# Mutating a helical minibinder against a CoA-binding protein

Target, a CoA-binding protein from Acidobacteriota: MTSKPTKAAVDDFLAQDVLALAGASRGGKKFGSVILRELLGKGYRVHPLHPEATELEGRTAYRALADLPEPVGGLVLVVPKPQAAALVGEAAKAGIARVWLQQGAESPEAEALAKEKGLAYVGGECLLMFLRDTGFLHRAHRWVNGVFGRLPA

Starting binder, 90 residues: QDLEAMSRGQLRRYLRYLAGFDRQLERDLRRANRLLRRLRRRMAASGGRSDDAEEDAEDLFTLLQARAAIRFMLRYVRARRRAIRRLLAQ

A model of the two together, with the target as the first chain:
């Protein structure tokens, strides 16, 4: 269980214009791809991270934070907990001041590391809820239905 | 949407729509929980055999994300319904 984020931390993160994101997929099937598309649609410049893909959602994808083409104000993590915690450490090394651990990616370990390294931490919240457009409800629900269709009944 | 700009009739229609969506999301939540239980039983029965272990772990994360999304959508819908009710009470 991790701390409930403050309104100030949420607002500060979402005020950043340039972000990195881990957890999008080539086929667009992961929730990270939904978040990436919503952020791009809101005018954010988002640099996806992926171990192999060179492009995701029309954006150049990078294998490491050190490879990013410009400084980013925050890193969005939509990956399992061990990967998310590791990427908090990498964010600190790369001088990225803010991390958002999407619900399911947060952990006491990641929060403690962010605090130790002086990073602003938002964990356990869905980023889409803080975007002012309600269209995300339809698109998120469509994704949920897609998940149900891909898994055995 | 700007609730203060809506007529009382529009607010009542929107409230009904959101009530329907709330019921759908509750059904989706129960379905997600059933799928999670089934997946966890399958994973326990296999004892983590490598053939399916990576796929099962990915499916587990995906289902947890789906359940999380449903819970956040419910929270949003219920907050919106409360706001509409407050406006209609004026």
């Amino acid at each position: 269980m991790t701390s409930k984020p403050t309104k100030a931390a949420v607002d500060d993160f979402l005020a950043q214009d340039v972000l990195a994101l881990a957890g999008a997929s080539r086929g667009g099937k992961k929730f990270g791809s939904v978040i990436l598309r919503e952020l791009l649609g809101k005018g954010y410049r988002v640099h996806p991270l992926h171990p192999e893909a060179t492009e995701l959602e029309g954006r150049t994808a990078y294998r490491a934070l050190a490879d990013l083409p410009e400084p980013v104000g925050g890193l969005v993590l939509v990956v399992p907990k061990p990967q998310a915690a590791a990427l908090v450490g990498e964010a600190a090394k790369a001088g990225i001041a803010r991390v958002w651990l999407q619900q399911g990616a947060e952990s006491p370990e990641a929060e403690a590391l962010a605090k130790e390294k002086g990073l602003a931490y938002v964990g356990g919240e869905c980023l889409l809820m803080f975007l002012r457009d309600t269209g995300f409800l339809h698109r998120a629900h469509r994704w949920v239905n897609g998940v149900f269709g891909r898994l055995p009944a | 949407q700007d609730l203060e700009a809506m007529s009382r009739g529009q607010l009542r229609r929107y409230l009904r729509y959101l009530a329907g969506f709330d019921r759908q999301l509750e059904r989706d939540l129960r379905r997600a929980n059933r799928l999670l239980r089934r997946l966890r039983r399958r994973m326990a029965a296999s004892g983590g055999r490598s053939d399916d272990a990576e796929e099962d772990a990915e499916d587990l994360f995906t289902l947890l994300q789906a359940r999380a999304a449903i819970r956040f959508m419910l929270r949003y819908v219920r907050a919106r319904r409360r706001a509409i009710r407050r406006l209609l009470a004026q």

The site is a largely hydrophobic surface of helices and loops. Binder helix 1 lies against target Leu137, His141 and Phe148. Helix 2 also covers target Phe31, Trp143, Val144 and the Val78 to Pro80 loop, and forms salt bridges with target Lys30 and Glu125.

All structures and binding changes described here are computed, and none is confirmed by measurement. Each design mutates the best binder so far, called the incumbent.

## 1. Leu35 to Ile and Glu58 to Ile

In the starting binder, Leu35 on helix 1 rests against target Phe148, and Glu58 on helix 2 pairs with target Lys30. If both became Ile, binding would probably be severely compromised. No reliable complex emerges, and the starting binder stays. Loss of the charge pair or poorer helix packing could be responsible, but the mutations are not separated.

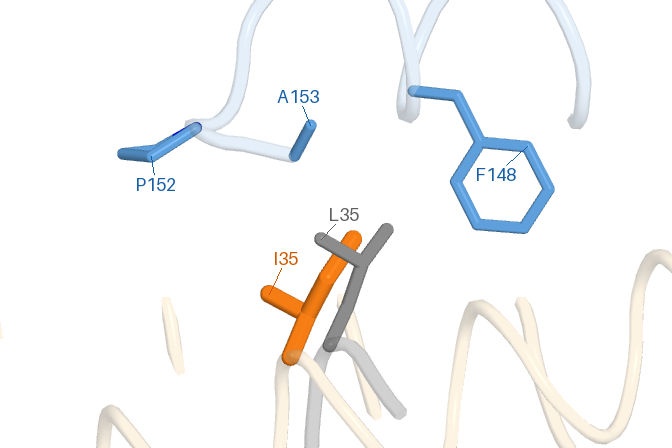
Leu35 to Ile beside target Phe148, Pro152 and Ala153, with the old side chain gray, the new one orange and target residues blue. Only one of the repeated predictions is pictured each time, with dashes for its possible hydrogen bonds; the discussion ignores those that don't recur across predictions.

## 2. Phe72 to Met

Phe72, on helix 2, contacts target Gln103, Glu125, Cys126 and Met129. Once Met is introduced, the predicted interaction strengthens, and this design becomes the incumbent. Met72 keeps target Cys126 and Met129 and trades the polar neighbours for Phe136, while binder Gln65 gains target Phe31. A flexible chain may follow this hydrophobic recess better than a rigid ring.

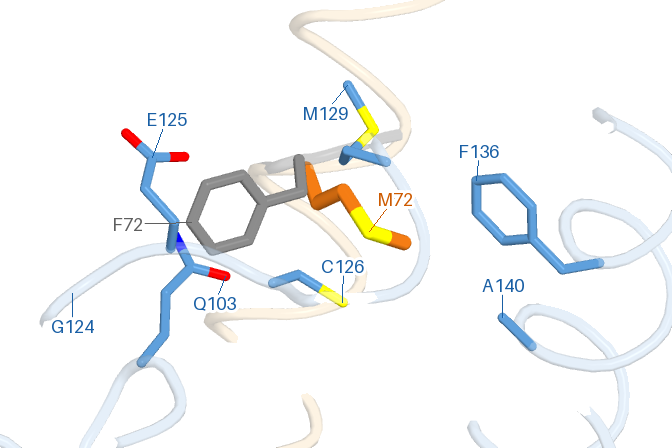
Phe72 to Met among target residues including Gln103, Glu125, Cys126, Met129 and Phe136.

## 3. Asp59 to Lys

Asp59, on helix 2, lies against target Leu151. The Lys variant, set against the incumbent, is predicted to be a roughly equivalent binder and is not retained. Lys59 touches the same leucine, whose side chain is nonpolar, so the sign of the charge probably matters little here.

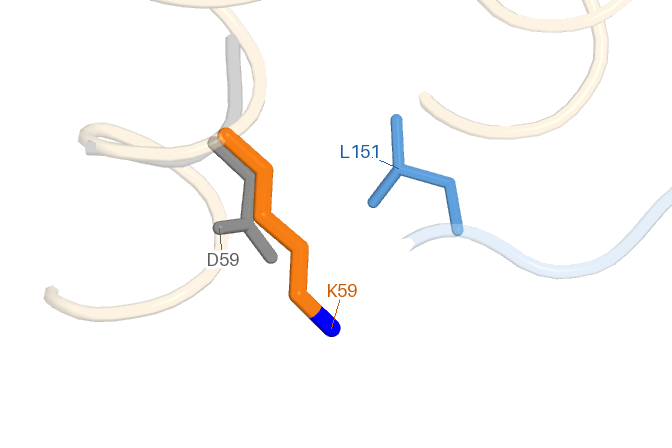
Asp59 to Lys next to target Leu151.

## 4. Asp28 to Thr and Phe61 to Ile

Asp28, on helix 1, hydrogen-bonds to target His141 and touches Phe148. Phe61, on helix 2, covers the target loop around Pro80. If they became Thr and Ile respectively, binding would probably suffer greatly. The complex cannot be modelled with confidence, and the incumbent stands. Either a lost hydrogen bond or the missing ring could account for this.

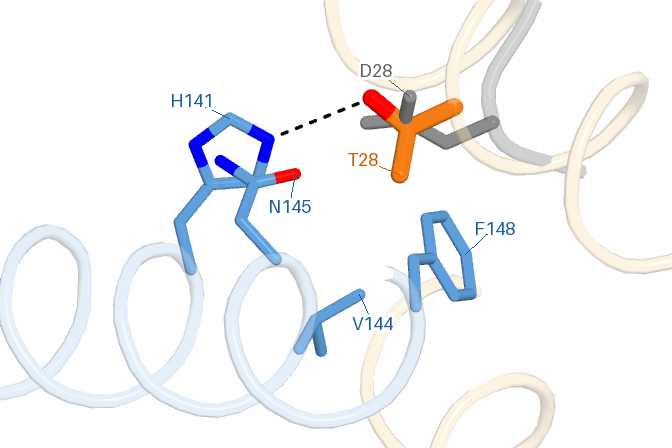
Asp28 to Thr near target His141, Val144, Asn145 and Phe148.

## 5. Arg31 to Trp

Arg31, on helix 1, leans on target Phe148. Once Trp is introduced, the modelled interaction persists essentially unaltered, so Arg stays. Trp31 meets the same ring, and binder Gln65 loses target Phe31. The long arginine side chain may already supply the packing available here.

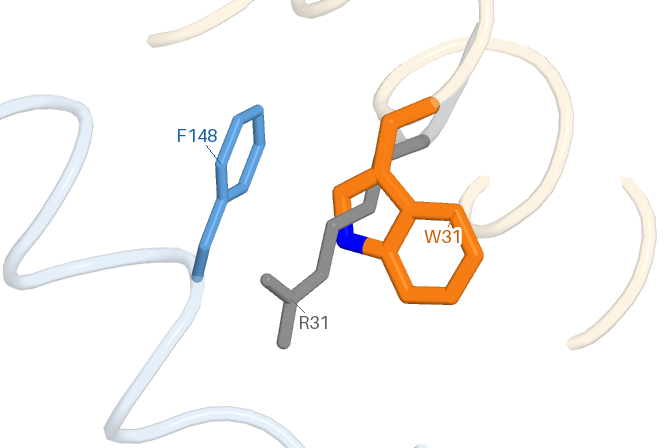
Arg31 to Trp beside target Phe148.

## 6. Arg38 to Lys and Ala69 to Val

Arg38, on helix 1, hydrogen-bonds to the backbone of target Ala153, and Ala69, on helix 2, touches target Phe31. The variant with Lys38 and Val69 is predicted to bind more strongly than the incumbent and replaces it. Lys38 preserves the hydrogen bond and nestles against Ala153, while Val69 adds target Val144. Filling a small hydrophobic gap is a plausible benefit, although neither mutation can be credited alone.

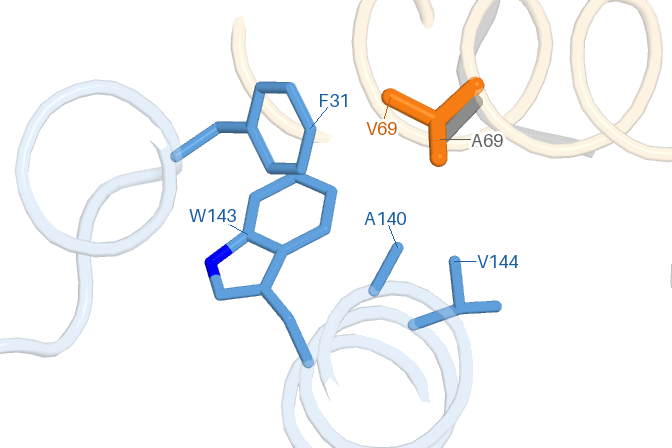
Ala69 to Val among target Phe31, Ala140, Trp143 and Val144.

## 7. Val69 to Ile and Arg75 to Asn

On helix 2, Val69 sits against target Phe31 and Val144, while Arg75 forms a salt bridge with target Glu125 and touches Met129. If they became Ile and Asn respectively, binding would probably be about the same, so neither is adopted. Ile69 additionally reaches target Trp143, whereas Asn75 has no lasting partner. A packing gain may offset the lost bridge, or both effects may be small.

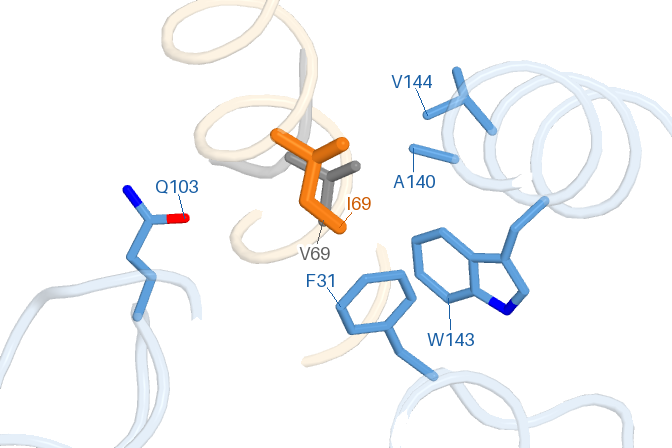
Val69 to Ile with target Phe31, Gln103, Ala140, Trp143 and Val144.

## 8. Phe21 to Trp

Phe21, on helix 1, rests on target Leu137 and His141. Once Trp is introduced, the predicted interaction weakens sharply, and Phe stays. Trp21 retains both partners and adds target His138. Binder Val77 gains target Leu137, and binder Tyr76 loses target Thr134. These contacts do not explain so large a drop, though the bigger ring may disturb how the helices sit.

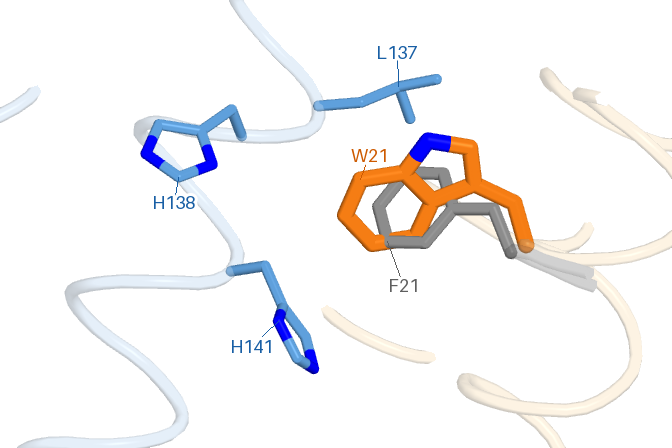
Phe21 to Trp against target Leu137, His138 and His141.

## 9. Val69 to Phe

Val69 occupies the space beside target Phe31 and Val144. The Phe variant is expected to be a weaker binder than the incumbent and is discarded. The ring keeps target Phe31 but leaves Val144 for Cys126, Leu128, Phe136 and Ala140. Binder Met73 loses target His141, and the salt bridge from binder Arg75 breaks. The ring probably makes room by displacing helix 2.

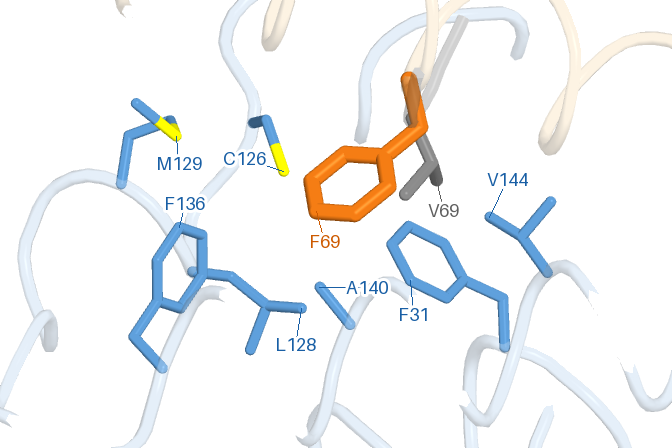
Val69 to Phe amid target residues including Phe31, Cys126, Leu128, Phe136 and Ala140.

## 10. Arg75 to Glu

Arg75 pairs with target Glu125 and lies along Met129. If it became Glu, binding would probably be compromised, so Arg is kept. Glu75 makes no sustained contact, and binder Tyr76 loses target Thr134. Neutral Asn is tolerated alongside Ile69 despite the same losses, so repulsion from target Glu125 may contribute beyond the missing bridge.

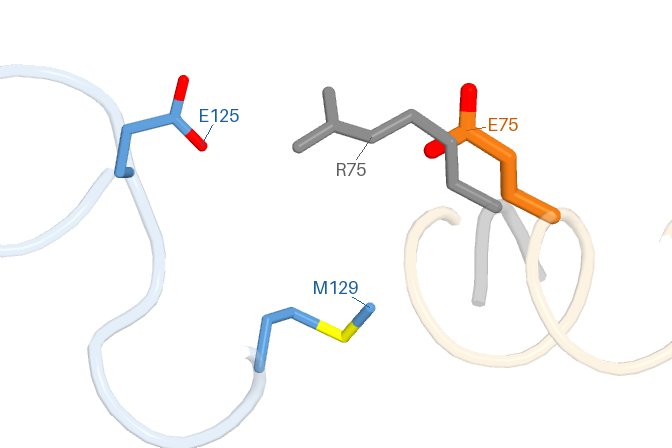
Arg75 to Glu near target Glu125 and Met129.

## 11. Leu25 to Tyr

Leu25, on helix 1, only grazes target His141. Once Tyr is introduced, the computed interaction weakens, and the mutation is dropped. Tyr25 settles against that histidine, but binder Phe21 loses its hold on it. The new ring appears to compete with an existing contact.

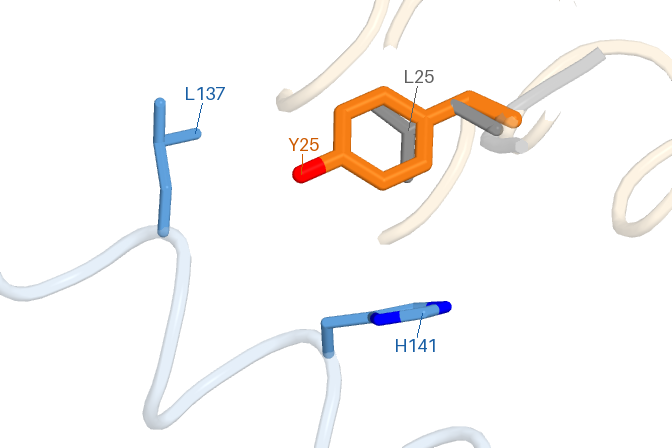
Leu25 to Tyr beside target Leu137 and His141.

## 12. Lys38 to Thr and Leu63 to Ile

Lys38 hydrogen-bonds to the backbone of target Ala153, and Leu63, on helix 2, touches target Leu151. The variant with Thr38 and Ile63 is predicted to bind about as well as the incumbent, which remains. Thr38 only brushes Ala153, and Ile63 maintains the Leu151 contact. The hydrogen bond, at the very end of the target chain, probably contributes little.

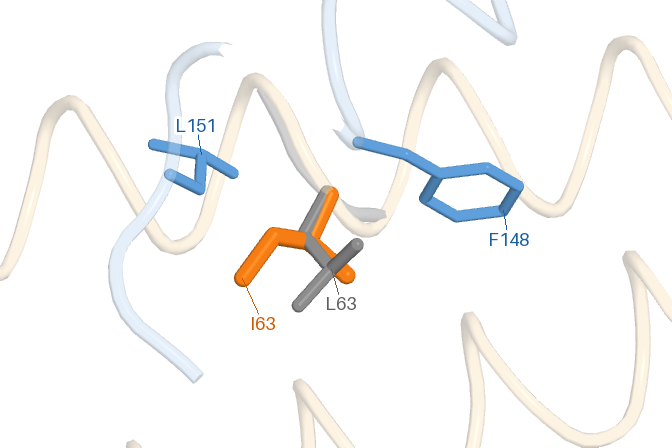
Leu63 to Ile near target Phe148 and Leu151.

## 13. Phe61 to Trp

In the incumbent, Phe61 lies on target Val79 and Pro80. If it became Trp, binding would probably be improved, and this design takes over as incumbent. Trp61 extends the contact to target Val78 and Gly104, although binder Gln65 loses target Phe31 and Trp143. The broad indole seems suited to spanning these adjacent loops, where glycine leaves room for a flat ring.

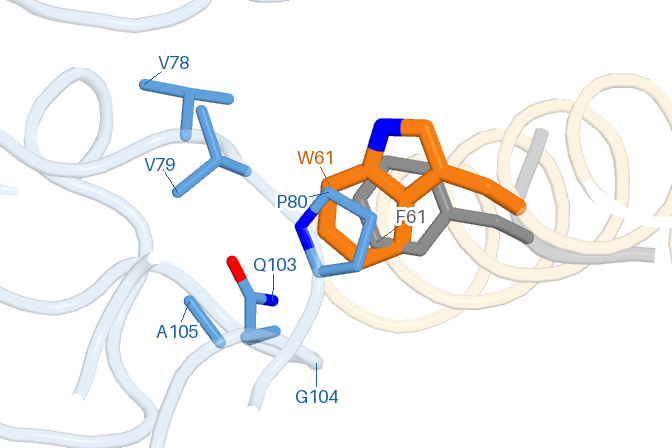
Phe61 to Trp over target Val78, Val79, Pro80, Gln103, Gly104 and Ala105.

## 14. Thr62 to Ile

Thr62, on helix 2, touches target Val147. Once Ile is introduced, the predicted interaction is little changed, so Thr stays. Ile62 also reaches target Lys30 and Trp143, and binder Tyr76 replaces binder Arg75 against target Met129. The contacts do not show why the extra packing brings no clear gain.

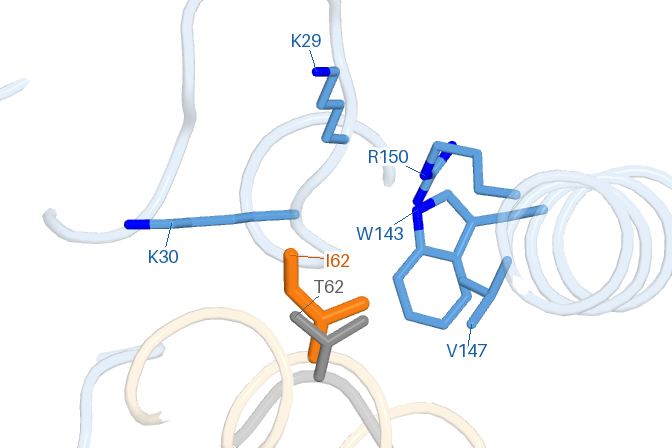
Thr62 to Ile among target residues including Lys30, Trp143 and Val147.

## 15. Val69 to Tyr

Val69 now contacts target Phe31, Trp143 and Val144. The Tyr variant is predicted to be a far weaker binder than the incumbent and is set aside. Tyr69 exchanges target Trp143 for Ala140, while binder Met72, Met73 and Arg75 lose target Phe136, Ala140 and Met129 respectively. Like Phe, it probably crowds the pocket, and burying a hydroxyl may add to the cost.

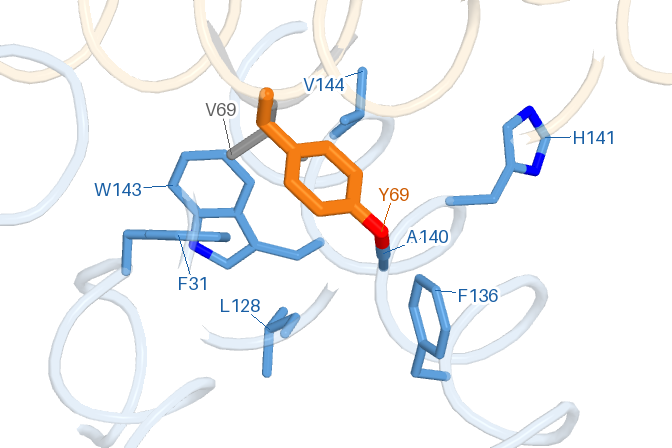
Val69 to Tyr among target residues including Phe31, Ala140, Trp143 and Val144.

## 16. Trp61 to Lys

Trp61 spans target Val78, Val79, Pro80 and Gly104. If it became Lys, binding would probably be heavily compromised, so Trp is retained. Lys61 finds no stable partner, although binder Gln65 regains target Trp143. A slender, charged chain apparently cannot replace an aromatic face on this nonpolar patch.

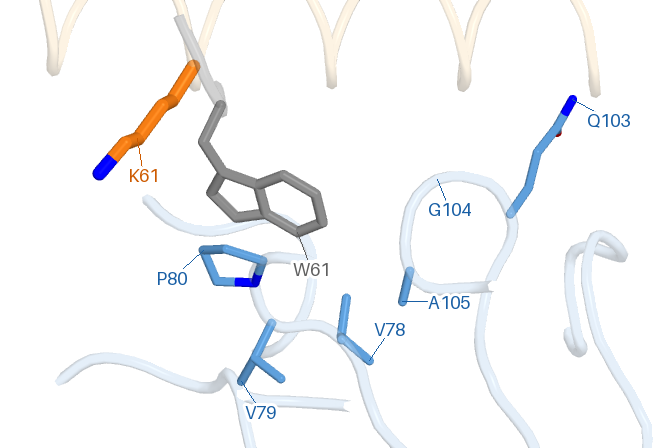
Trp61 to Lys by target loop residues including Val78, Val79, Pro80 and Gly104.

## 17. Gln24 to Tyr and Arg31 to Val

On helix 1, Gln24 skims target His141 and Arg31 rests on target Phe148. Once Tyr24 and Val31 are introduced, the modelled interaction weakens, and the incumbent holds. Tyr24 makes no persistent contact, Val31 still touches Phe148, and binder Met72 exchanges target Phe136 for Gln103. Val may cover Phe148 less well than Arg or Trp, but its effect is not isolated.

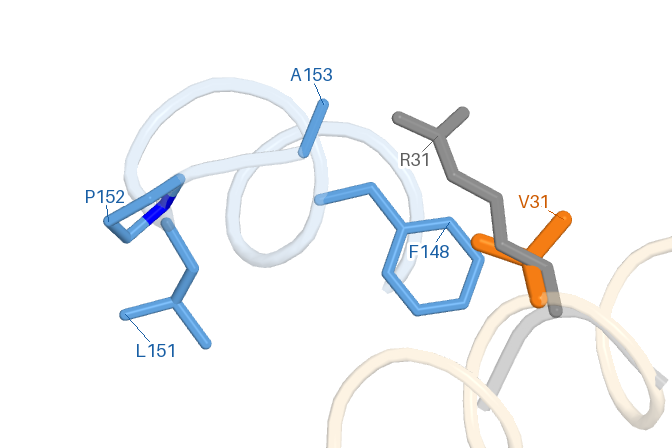
Arg31 to Val near target Phe148, Leu151, Pro152 and Ala153.

## The final binder

Design 13 is the overall best, carrying Arg38 to Lys, Phe61 to Trp, Ala69 to Val and Phe72 to Met. Its interface is modelled with confidence, and it is predicted to bind far better than the starting binder.

Final sequence: QDLEAMSRGQLRRYLRYLAGFDRQLERDLRRANRLLRKLRRRMAASGGRSDDAEEDAEDLWTLLQARAVIRMMLRYVRARRRAIRRLLAQ

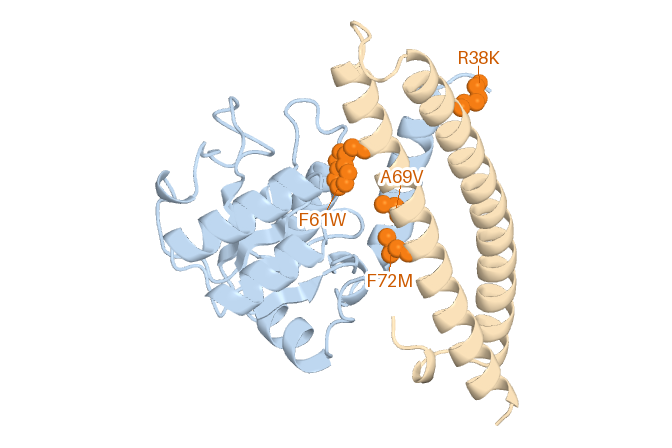
The final complex, with the target pale blue, the binder pale orange and side chains that differ from the start as orange spheres.

## What the target wants

The predictions favor hydrophobic side chains of well-matched size along binder helix 2. Position 61 suits a broad aromatic, with Trp the best tried, over target Val78 to Pro80 and Gly104. Position 69 suits a compact branched residue such as Val against target Phe31, Trp143 and Val144. Position 72 favors flexible Met beside target Cys126, Met129 and Phe136.

On helix 1, Phe21 is preferred against target Leu137 and His141. The best model also keeps binder Asp28 with target His141, Glu58 with target Lys30, and Arg75 with target Glu125, although the first two are never changed alone. Binder positions 31, 38, 59, 62 and 63 tolerate some substitution without predicted gain.

The predictions argue against aromatics at binder position 69, Trp at 21, Tyr at 25, Lys at 61 and Glu at 75. Added bulk appears to help only where the target has room and neighbouring anchors stay in place.